Mutating an antibody Fv against a Methylobacterium DUF1488 protein

The target is a DUF1488 domain-containing protein from Methylobacterium, possibly one domain of it: MPLERYLDGGAHILPADDSLIRFAMTNGQRVIAVEVPVPVLRQQFGGGADLAPLELFARNQAVIEAAASQAYDRTETPNDLLDLGAEDFDTRPASAKL

The starting Fv, with VH and VL each numbered sequentially: VH: QVQLVQSGAEVRKPGASTKVSCKASGYTFTDFYIHWVRQAPGQGLEWMGIIDPEDGETTYAQKLQGRVTMTRDTSTSTVYMELSSLRSEDTAVYYCARRLEVLGIVLNLLAYWGQGTLVTVSS VL: QSVLTQPSSVSGTPGQRVTISCSGSSSNIEGKNINWYQQLPGTAPKLLIYGNSIRHSGVPDRFSGSKSGTSASLAISGLQSEDEADYYCAARDGSPYRTVFGGGTKLTVL

Computed backbone of the complex, before any changes:
Amino acid sequence: MPLERYLDGGAHILPADDSLIRFAMTNGQRVIAVEVPVPVLRQQFGGGADLAPLELFARNQAVIEAAASQAYDRTETPNDLLDLGAEDFDTRPASAKL
Amino acid sequence: QVQLVQSGAEVRKPGASTKVSCKASGYTFTDFYIHWVRQAPGQGLEWMGIIDPEDGETTYAQKLQGRVTMTRDTSTSTVYMELSSLRSEDTAVYYCARRLEVLGIVLNLLAYWGQGTLVTVSS
Amino acid sequence: QSVLTQPSSVSGTPGQRVTISCSGSSSNIEGKNINWYQQLPGTAPKLLIYGNSIRHSGVPDRFSGSKSGTSASLAISGLQSEDEADYYCAARDGSPYRTVFGGGTKLTVL
């Protein structure tokens, strides 16, 4: 039951907290909502304060999804909501800096 | 509970116009597009277009461009679909529909449907 | 014009398993989520399956969906007389909001 991309599952910024991105993935039986803080993405992948959060996400989507899939395999995901933090990217090479 | 309730059946002559309403309840009206889909007797489903109730922006199926107008009234949570220059092939059941939301994510598929409005075009 | 091709009809007897196919191309099936709708006579369509294989809330587990290559399939096991309906596959068209429906399949329970 690996977590895979939900095609057309469009990422969005939460209305109540514009520092969070939520997007859909699936295990084939359910939709899993994945949530990631924008500061974590900026820390992991760079981008200046002027790079739109959803563009930062889109540039790194495959790597973010791989991190989500690995986090999903390691823990329970109560209420079908998976929260990504900085430690979920510890084994990933950083995107090109500079 | 999400509900979409449509206006009643109509009979029109060729060349006239029809305007079908769709009243939404059970959710925040401006947060979701409303789709319109029609079905001619004995035929399949045909997507007609969408309206964003927040700003009134629309996208129409190319086949219907120039004959269809979709509007909304946020004070009554109601969407309208008007089809002009009616022809007999416009005889159909007209549905409004809304997309599914799962955990705050709107998915590109239609989960909530109005009951349908039969529009008959006959001379 | 439907770019998603379904058989016009299928039939089965109570208790059997039937499948309904939805065929297309890599641009309209392989790279897209396929959703399935049931339309009972005289009623609006009802969502059954979305995301190729996810059952919508309240749909019995005897309904299942799958996708492989340029083909998607709806399977109904333990067929019941109330399953007699029209079934549509659907996917988005090139726009993220536009929906394309297959031509529909009439299921007859004998």

All structures and binding outcomes here are computed predictions, not measurements.

The first trial changes VL isoleucine 54 to valine, and predicted binding is greatly reduced. Ile54, in CDR-L2, lies against the target's Tyr6, Gln29 and Arg30, whereas the valine variant cannot be placed on the target with confidence. Valine is similarly hydrophobic and branched but one carbon shorter, so the extra reach may be needed to span these target loops. The starting design remains the best design so far.

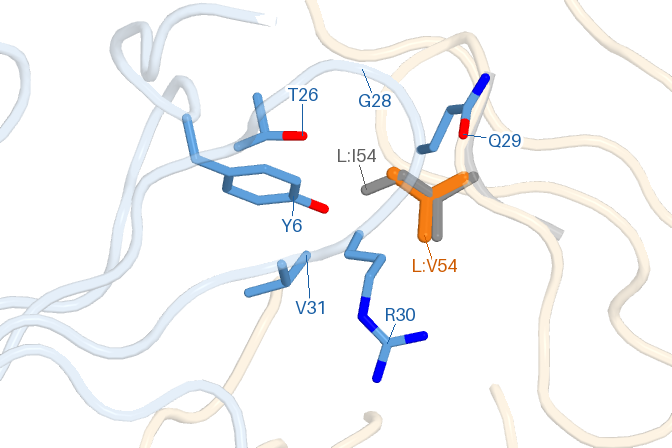
VL isoleucine 54 to valine near target Tyr6, Gln29 and Arg30, with the old side chain gray, the new one orange and target residues blue. Throughout, dashed lines are the polar contacts of just the one model drawn; the description keeps to bonds found in a majority of the models.

The second trial combines VH leucine 103 to arginine with VL glycine 31 to lysine, and comes out behind in the prediction. In CDR-H3, Arg103 keeps leucine's backbone hydrogen bond to target Arg22 and its contact with target Ala33, but trades packing against target Asp80 for a hydrogen bond to the backbone of target Asn79. VL position 31, in CDR-L1, only grazes target Leu7 either way. The visible changes are at VH 103, though this trial alone cannot assign blame. Neither mutation is kept.

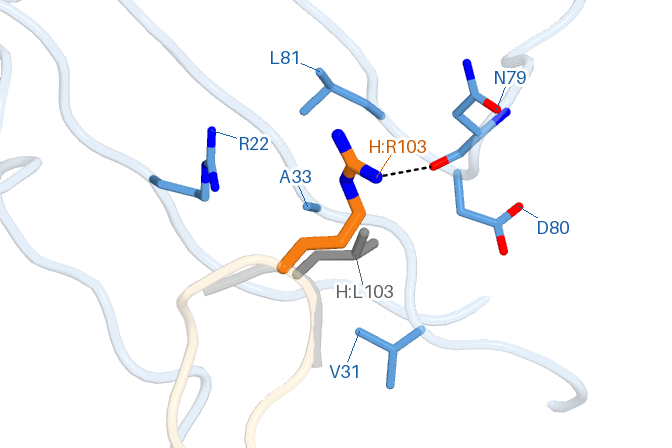
VH leucine 103 to arginine, with target Arg22, Ala33, Asn79 and Asp80.

The third trial pairs VL asparagine 33 to tyrosine with VL glycine 51 to serine. The pair is predicted to be very damaging and is dropped. Asn33 in CDR-L1 rests against target Tyr6 and Leu7 and hydrogen bonds to the Leu7 backbone, while Gly51 in CDR-L2 just brushes target Tyr6. The variant has no reliable bound model. Both replacements add bulk beside the same target loop, so either could be crowding it.

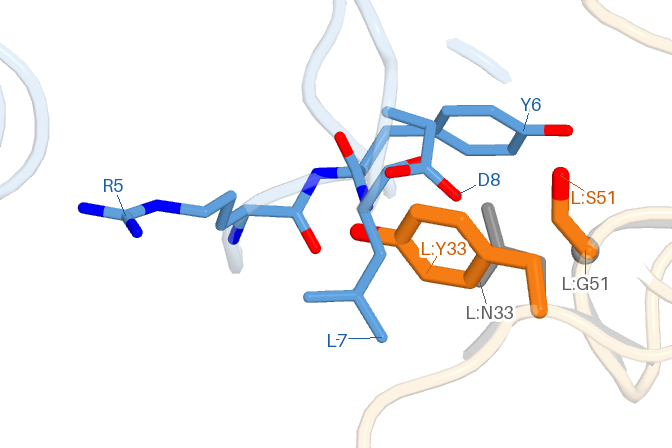
VL asparagine 33 to tyrosine and glycine 51 to serine, laid onto the earlier design's pose near target Tyr6 and Leu7.

In the fourth trial, VL serine 53 to glutamate, the modelled interaction gets weaker. This CDR-L2 serine hydrogen bonds to the backbone of target Gly28, while glutamate merely leans against that residue. A short hydroxyl side chain can donate or accept a hydrogen bond, but a longer carboxylate normally only accepts, which may be why the bond disappears. Serine stays.

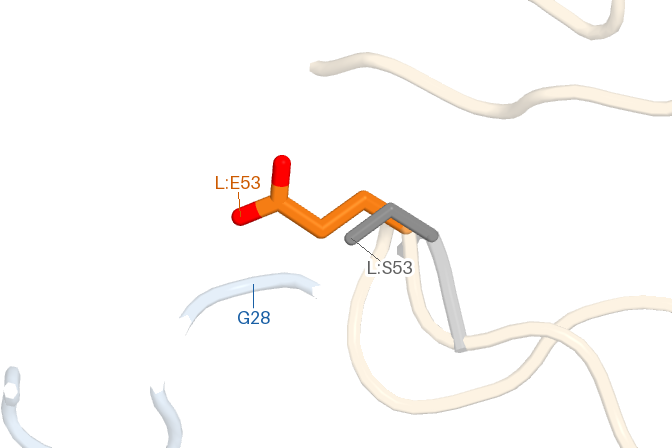
VL serine 53 to glutamate beside target Gly28.

The fifth trial takes VH leucine 107 to asparagine and VL tyrosine 50 to glycine, a combination computed to be highly unfavorable. Leu107 in CDR-H3 and the framework residue Tyr50 both press against target Tyr6, and Tyr50 also reaches target Val31. With one made polar and the other stripped of its side chain, no dependable pose emerges. Losing hydrophobic cover around target Tyr6 is a plausible cause, though the two effects cannot be separated. Both are discarded.

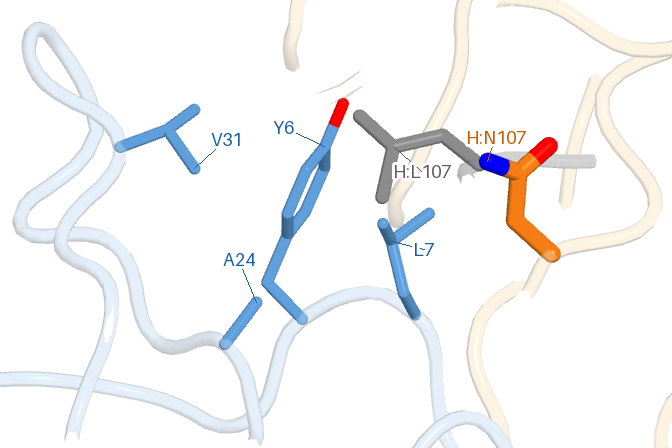
VH leucine 107 to asparagine, with target Tyr6, Leu7, Ala24 and Val31.

With the sixth trial, VL asparagine 28 to aspartate, predicted binding is essentially unchanged. Neither residue makes a lasting contact with the target from this CDR-L1 position, so the added negative charge has no obvious partner there. The mutation is not taken forward.

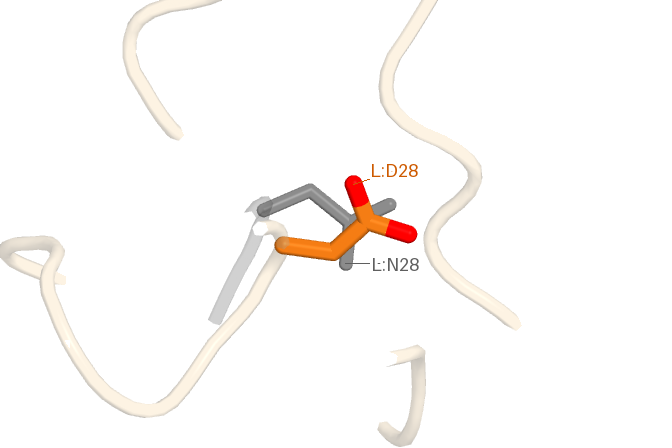
VL asparagine 28 to aspartate, with no target residue close enough to draw.

The seventh trial makes VL glycine 31 to lysine on its own. It comes out ahead in the prediction and becomes the best design so far. Lysine skims target Leu7 just as glycine does, so the contacts don't explain the gain; replacing a flexible glycine might steady CDR-L1. The result also points to VH Arg103 as the likely problem in the second trial, perhaps because it puts a positive charge near target Arg22.

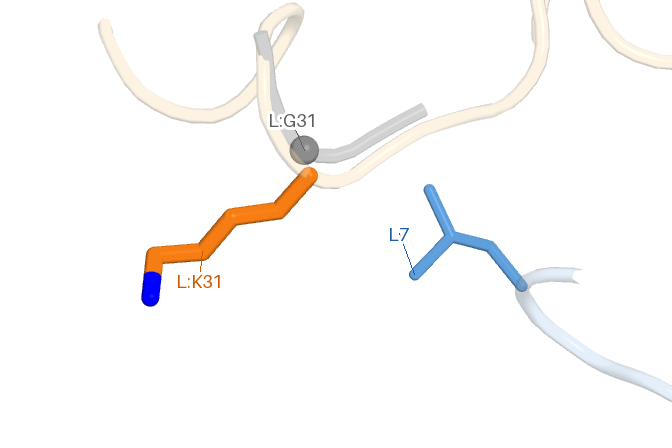
VL glycine 31 to lysine beside target Leu7.

The eighth trial, VH valine 106 to isoleucine, is predicted to be advantageous and joins VL Lys31 in the best design so far. Both side chains make only glancing contact with target Gly10. The extra carbon could help support CDR-H3 between VH Ile105 and Leu107, which both sit against the target, but no new contact at position 106 accounts for the improvement.

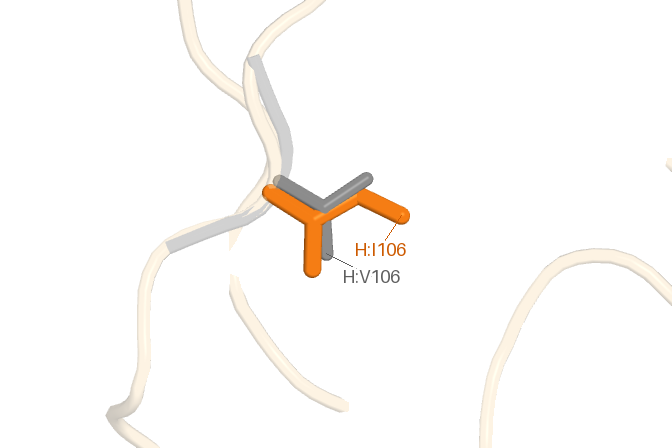
VH valine 106 to isoleucine, with no target residue near enough to show.

The ninth trial repeats VL asparagine 28 to aspartate, now alongside VL Lys31 and VH Ile106. This time predicted binding is reduced, and asparagine is retained. The position still has no stable contact with the target, leaving the loss unexplained. A mutation that looks neutral in one design evidently need not be neutral in another.

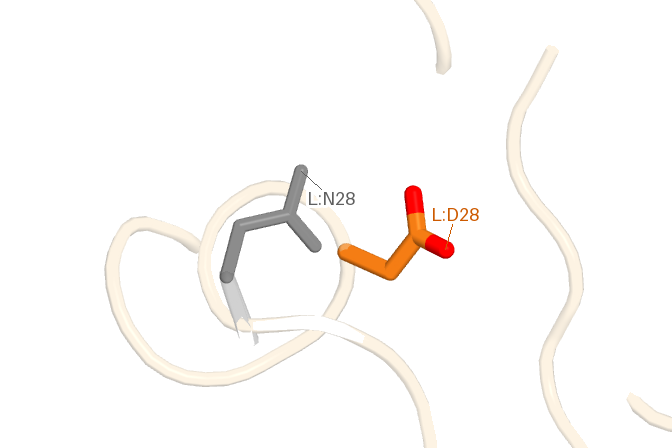
VL asparagine 28 to aspartate, with the old binder laid onto the new pose and no target residue in drawing range.

The tenth trial, VL glycine 94 to serine, is predicted to be tolerated, with no clear gain or loss. Neither residue engages the target steadily from this spot in CDR-L3. Elsewhere, VH Asn108 picks up a hydrogen bond to target Asp8, but that does not translate into a better outcome, and the best design so far keeps its glycine.

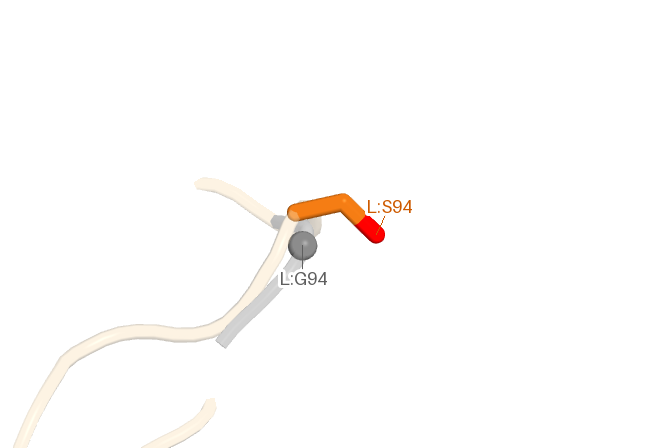
VL glycine 94 to serine, with no target residue close enough to appear.

In the eleventh trial, VH glycine 104 to glutamate, the modelled interaction gets much weaker. Gly104 hydrogen bonds through its backbone to target His12, and with glutamate the complex has no trustworthy pose. Glycine takes up little room and allows backbone angles that other residues resist, so this stretch of CDR-H3 may depend on either property. Glycine stays.

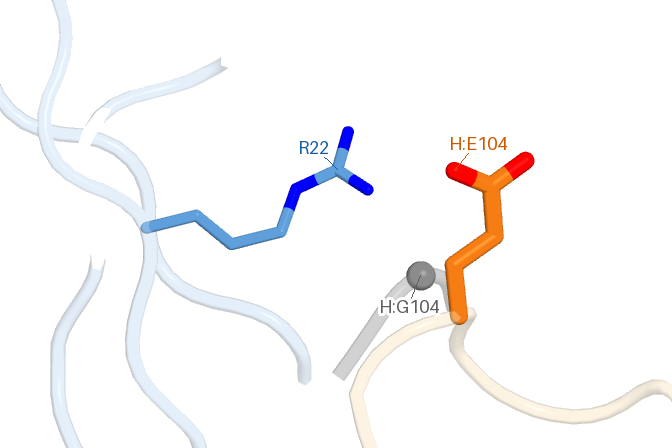
VH glycine 104 to glutamate near target Arg22.

The twelfth trial changes VH valine 102 to histidine and VL lysine 31 to phenylalanine, and comes out far behind in the prediction. Val102 in CDR-H3 simply nestles against target Val31. Histidine keeps that contact, adds one with target Asp80, and hydrogen bonds to both Asp80 and the Val31 backbone. VL Phe31, like lysine, hardly meets target Leu7. However, VH Ile105 loses contact with target Gly10, and VL Tyr50 and Ile54 both lose target Tyr6. The new bonds may come at the price of shifting the Fv, though either mutation could be responsible. Neither is kept.

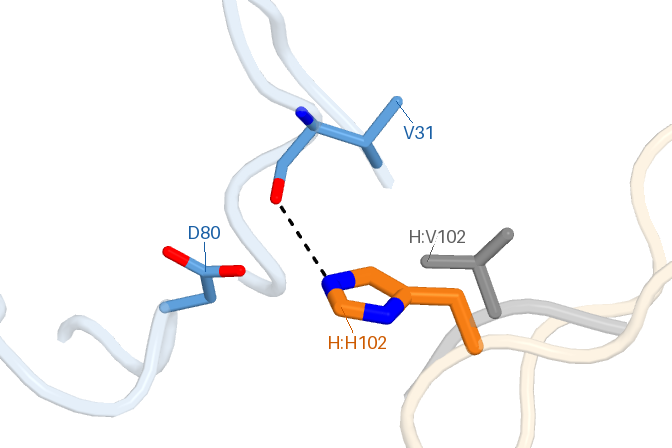
VH valine 102 to histidine, with target Val31 and Asp80.

The thirteenth trial combines VL lysine 31 to glutamate with VL glycine 94 to serine. Predicted binding is improved, and both enter the best design so far. Glu31 still only grazes target Leu7, Ser94 has no steady target contact, and the hydrogen bond from VH Asn108 to target Asp8 appears again. Since Ser94 alone gives that bond without a gain, the benefit probably comes from Glu31 or from the pairing. The contacts don't say why, and with both lysine and glutamate appearing in improved designs, a simple charge preference is doubtful.

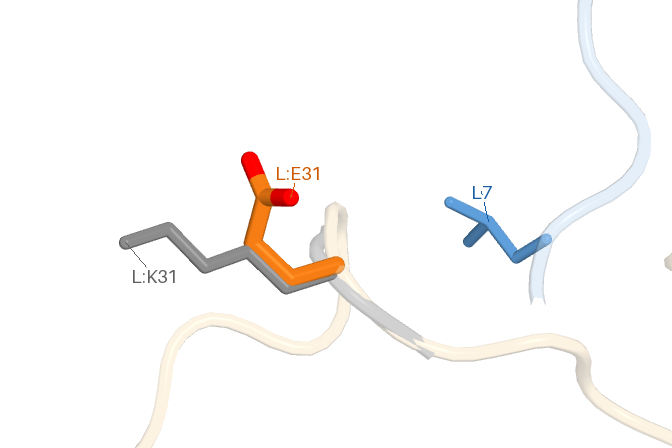
VL lysine 31 to glutamate beside target Leu7.

The fourteenth trial, VH leucine 107 to isoleucine, is computed to be strongly unfavorable. Isoleucine still meets target Tyr6, but VH Leu103 loses a contact it has by now gained with target Val31, and VH Asn108 loses its bond to target Asp8. Isoleucine is the same size as leucine but branches closer to the backbone, which may nudge CDR-H3 out of position. Leucine is retained.

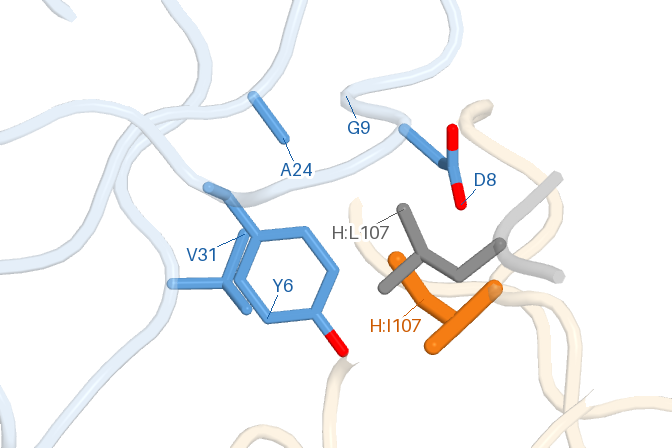
VH leucine 107 to isoleucine, with target Tyr6, Asp8 and Val31.

In the fifteenth trial, VL asparagine 33 to phenylalanine, predicted binding is sharply reduced. The ring still lies against target Tyr6 and Leu7 but cannot replace asparagine's hydrogen bond to the Leu7 backbone. VH Leu103 and VL Tyr50 also lose target Val31, and the bond from VH Asn108 to target Asp8 goes too. The small amide seems to hold this target loop in a way that a bulky ring cannot, and it stays.

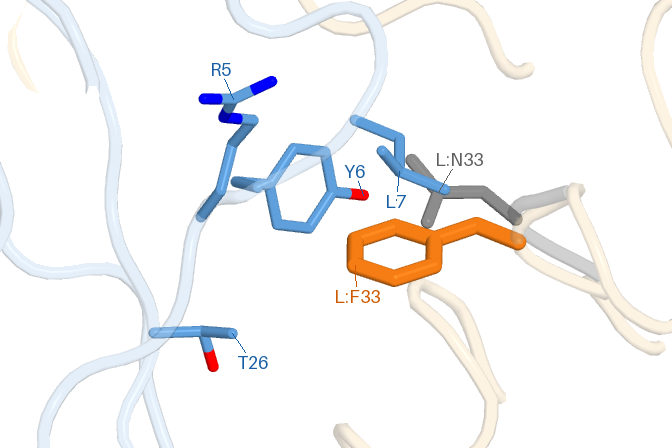
VL asparagine 33 to phenylalanine, with target Tyr6 and Leu7.

The sixteenth trial puts VH leucine 103 to phenylalanine together with VL asparagine 33 to tyrosine. The modelled interaction gets far weaker, and both are dropped. Leu103 fits against target Val31, Ala33 and Asp80 with its backbone bonded to target Arg22, and Asn33 holds target Tyr6 and Leu7, but the variant yields no credible pose. Given the previous trial, a ring at VL 33 could be enough to explain this, so the effect of VH Phe103 remains unknown.

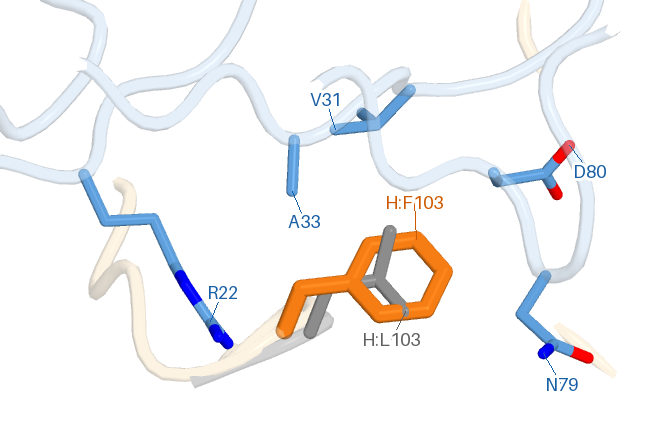
VH leucine 103 to phenylalanine, laid onto the earlier design's pose near target Arg22, Val31, Ala33 and Asp80.

The seventeenth trial, VL asparagine 33 to leucine, is predicted to be severely damaging and is not kept. Asparagine's contacts with target Tyr6 and Leu7 give way to an uncertain pose. Leucine is close to asparagine in shape but has no polar group, which suggests that the hydrogen bond to the target's Leu7 backbone matters beyond any question of bulk.

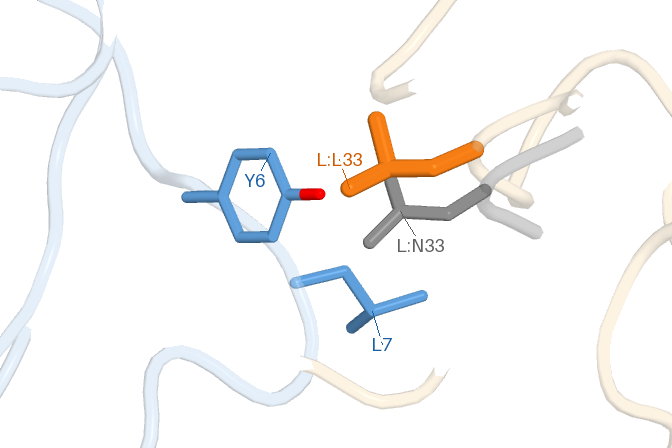
VL asparagine 33 to leucine beside target Tyr6 and Leu7.

The best design overall comes from the thirteenth trial, carrying VH valine 106 to isoleucine, VL glycine 31 to glutamate and VL glycine 94 to serine. It comes out far ahead of the start in the prediction, with a confidently modelled interface.

Its sequence is: VH: QVQLVQSGAEVRKPGASTKVSCKASGYTFTDFYIHWVRQAPGQGLEWMGIIDPEDGETTYAQKLQGRVTMTRDTSTSTVYMELSSLRSEDTAVYYCARRLEVLGIILNLLAYWGQGTLVTVSS VL: QSVLTQPSSVSGTPGQRVTISCSGSSSNIEEKNINWYQQLPGTAPKLLIYGNSIRHSGVPDRFSGSKSGTSASLAISGLQSEDEADYYCAARDSSPYRTVFGGGTKLTVL

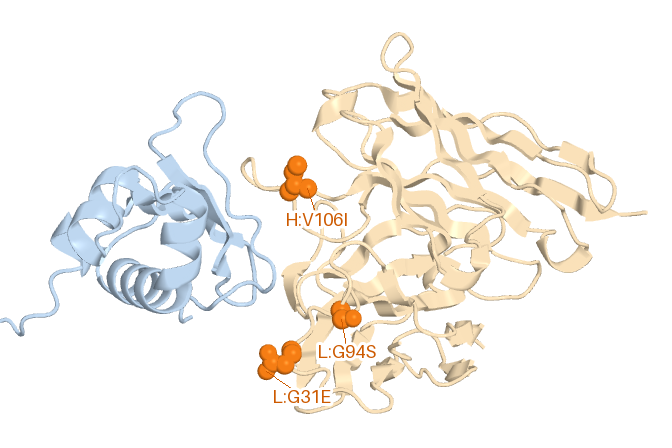
The whole final complex, with the target pale blue, the binder pale orange and side chains that differ from the start as orange spheres.

For this target, the predictions favor a hydrophobic CDR-H3 laid against its strands: VH Val102 against target Val31, Leu103 against target Val31 and Ala33, and Ile105 against target Arg22, Phe23 and Ala24 and their neighbors. Backbone hydrogen bonds from VH Leu103 to target Arg22 and from VH Gly104 to target His12 accompany that packing. Target Tyr6 is best surrounded by closely fitted side chains, namely VH Leu107, VL Tyr50 and VL Ile54. Small polar residues suit the target's loop backbone, with VL Asn33 bonding to Leu7 and VL Ser53 to Gly28. Target Asp8 takes a salt bridge from VL Arg92 and a hydrogen bond from VH Asn108, though VL 92 and VH 105 and 108 are never varied here.

The predictions argue against nonpolar or aromatic residues at VL 33, glutamate at VH 104 or VL 53, and probably arginine at VH 103. Even valine at VL 54 and isoleucine at VH 107 are heavily disfavored, and extra hydrogen bonds do not guarantee a gain. What the predictions favor is leaving the central contacts intact and adjusting the fringe, at positions such as VL 31 and VH 106.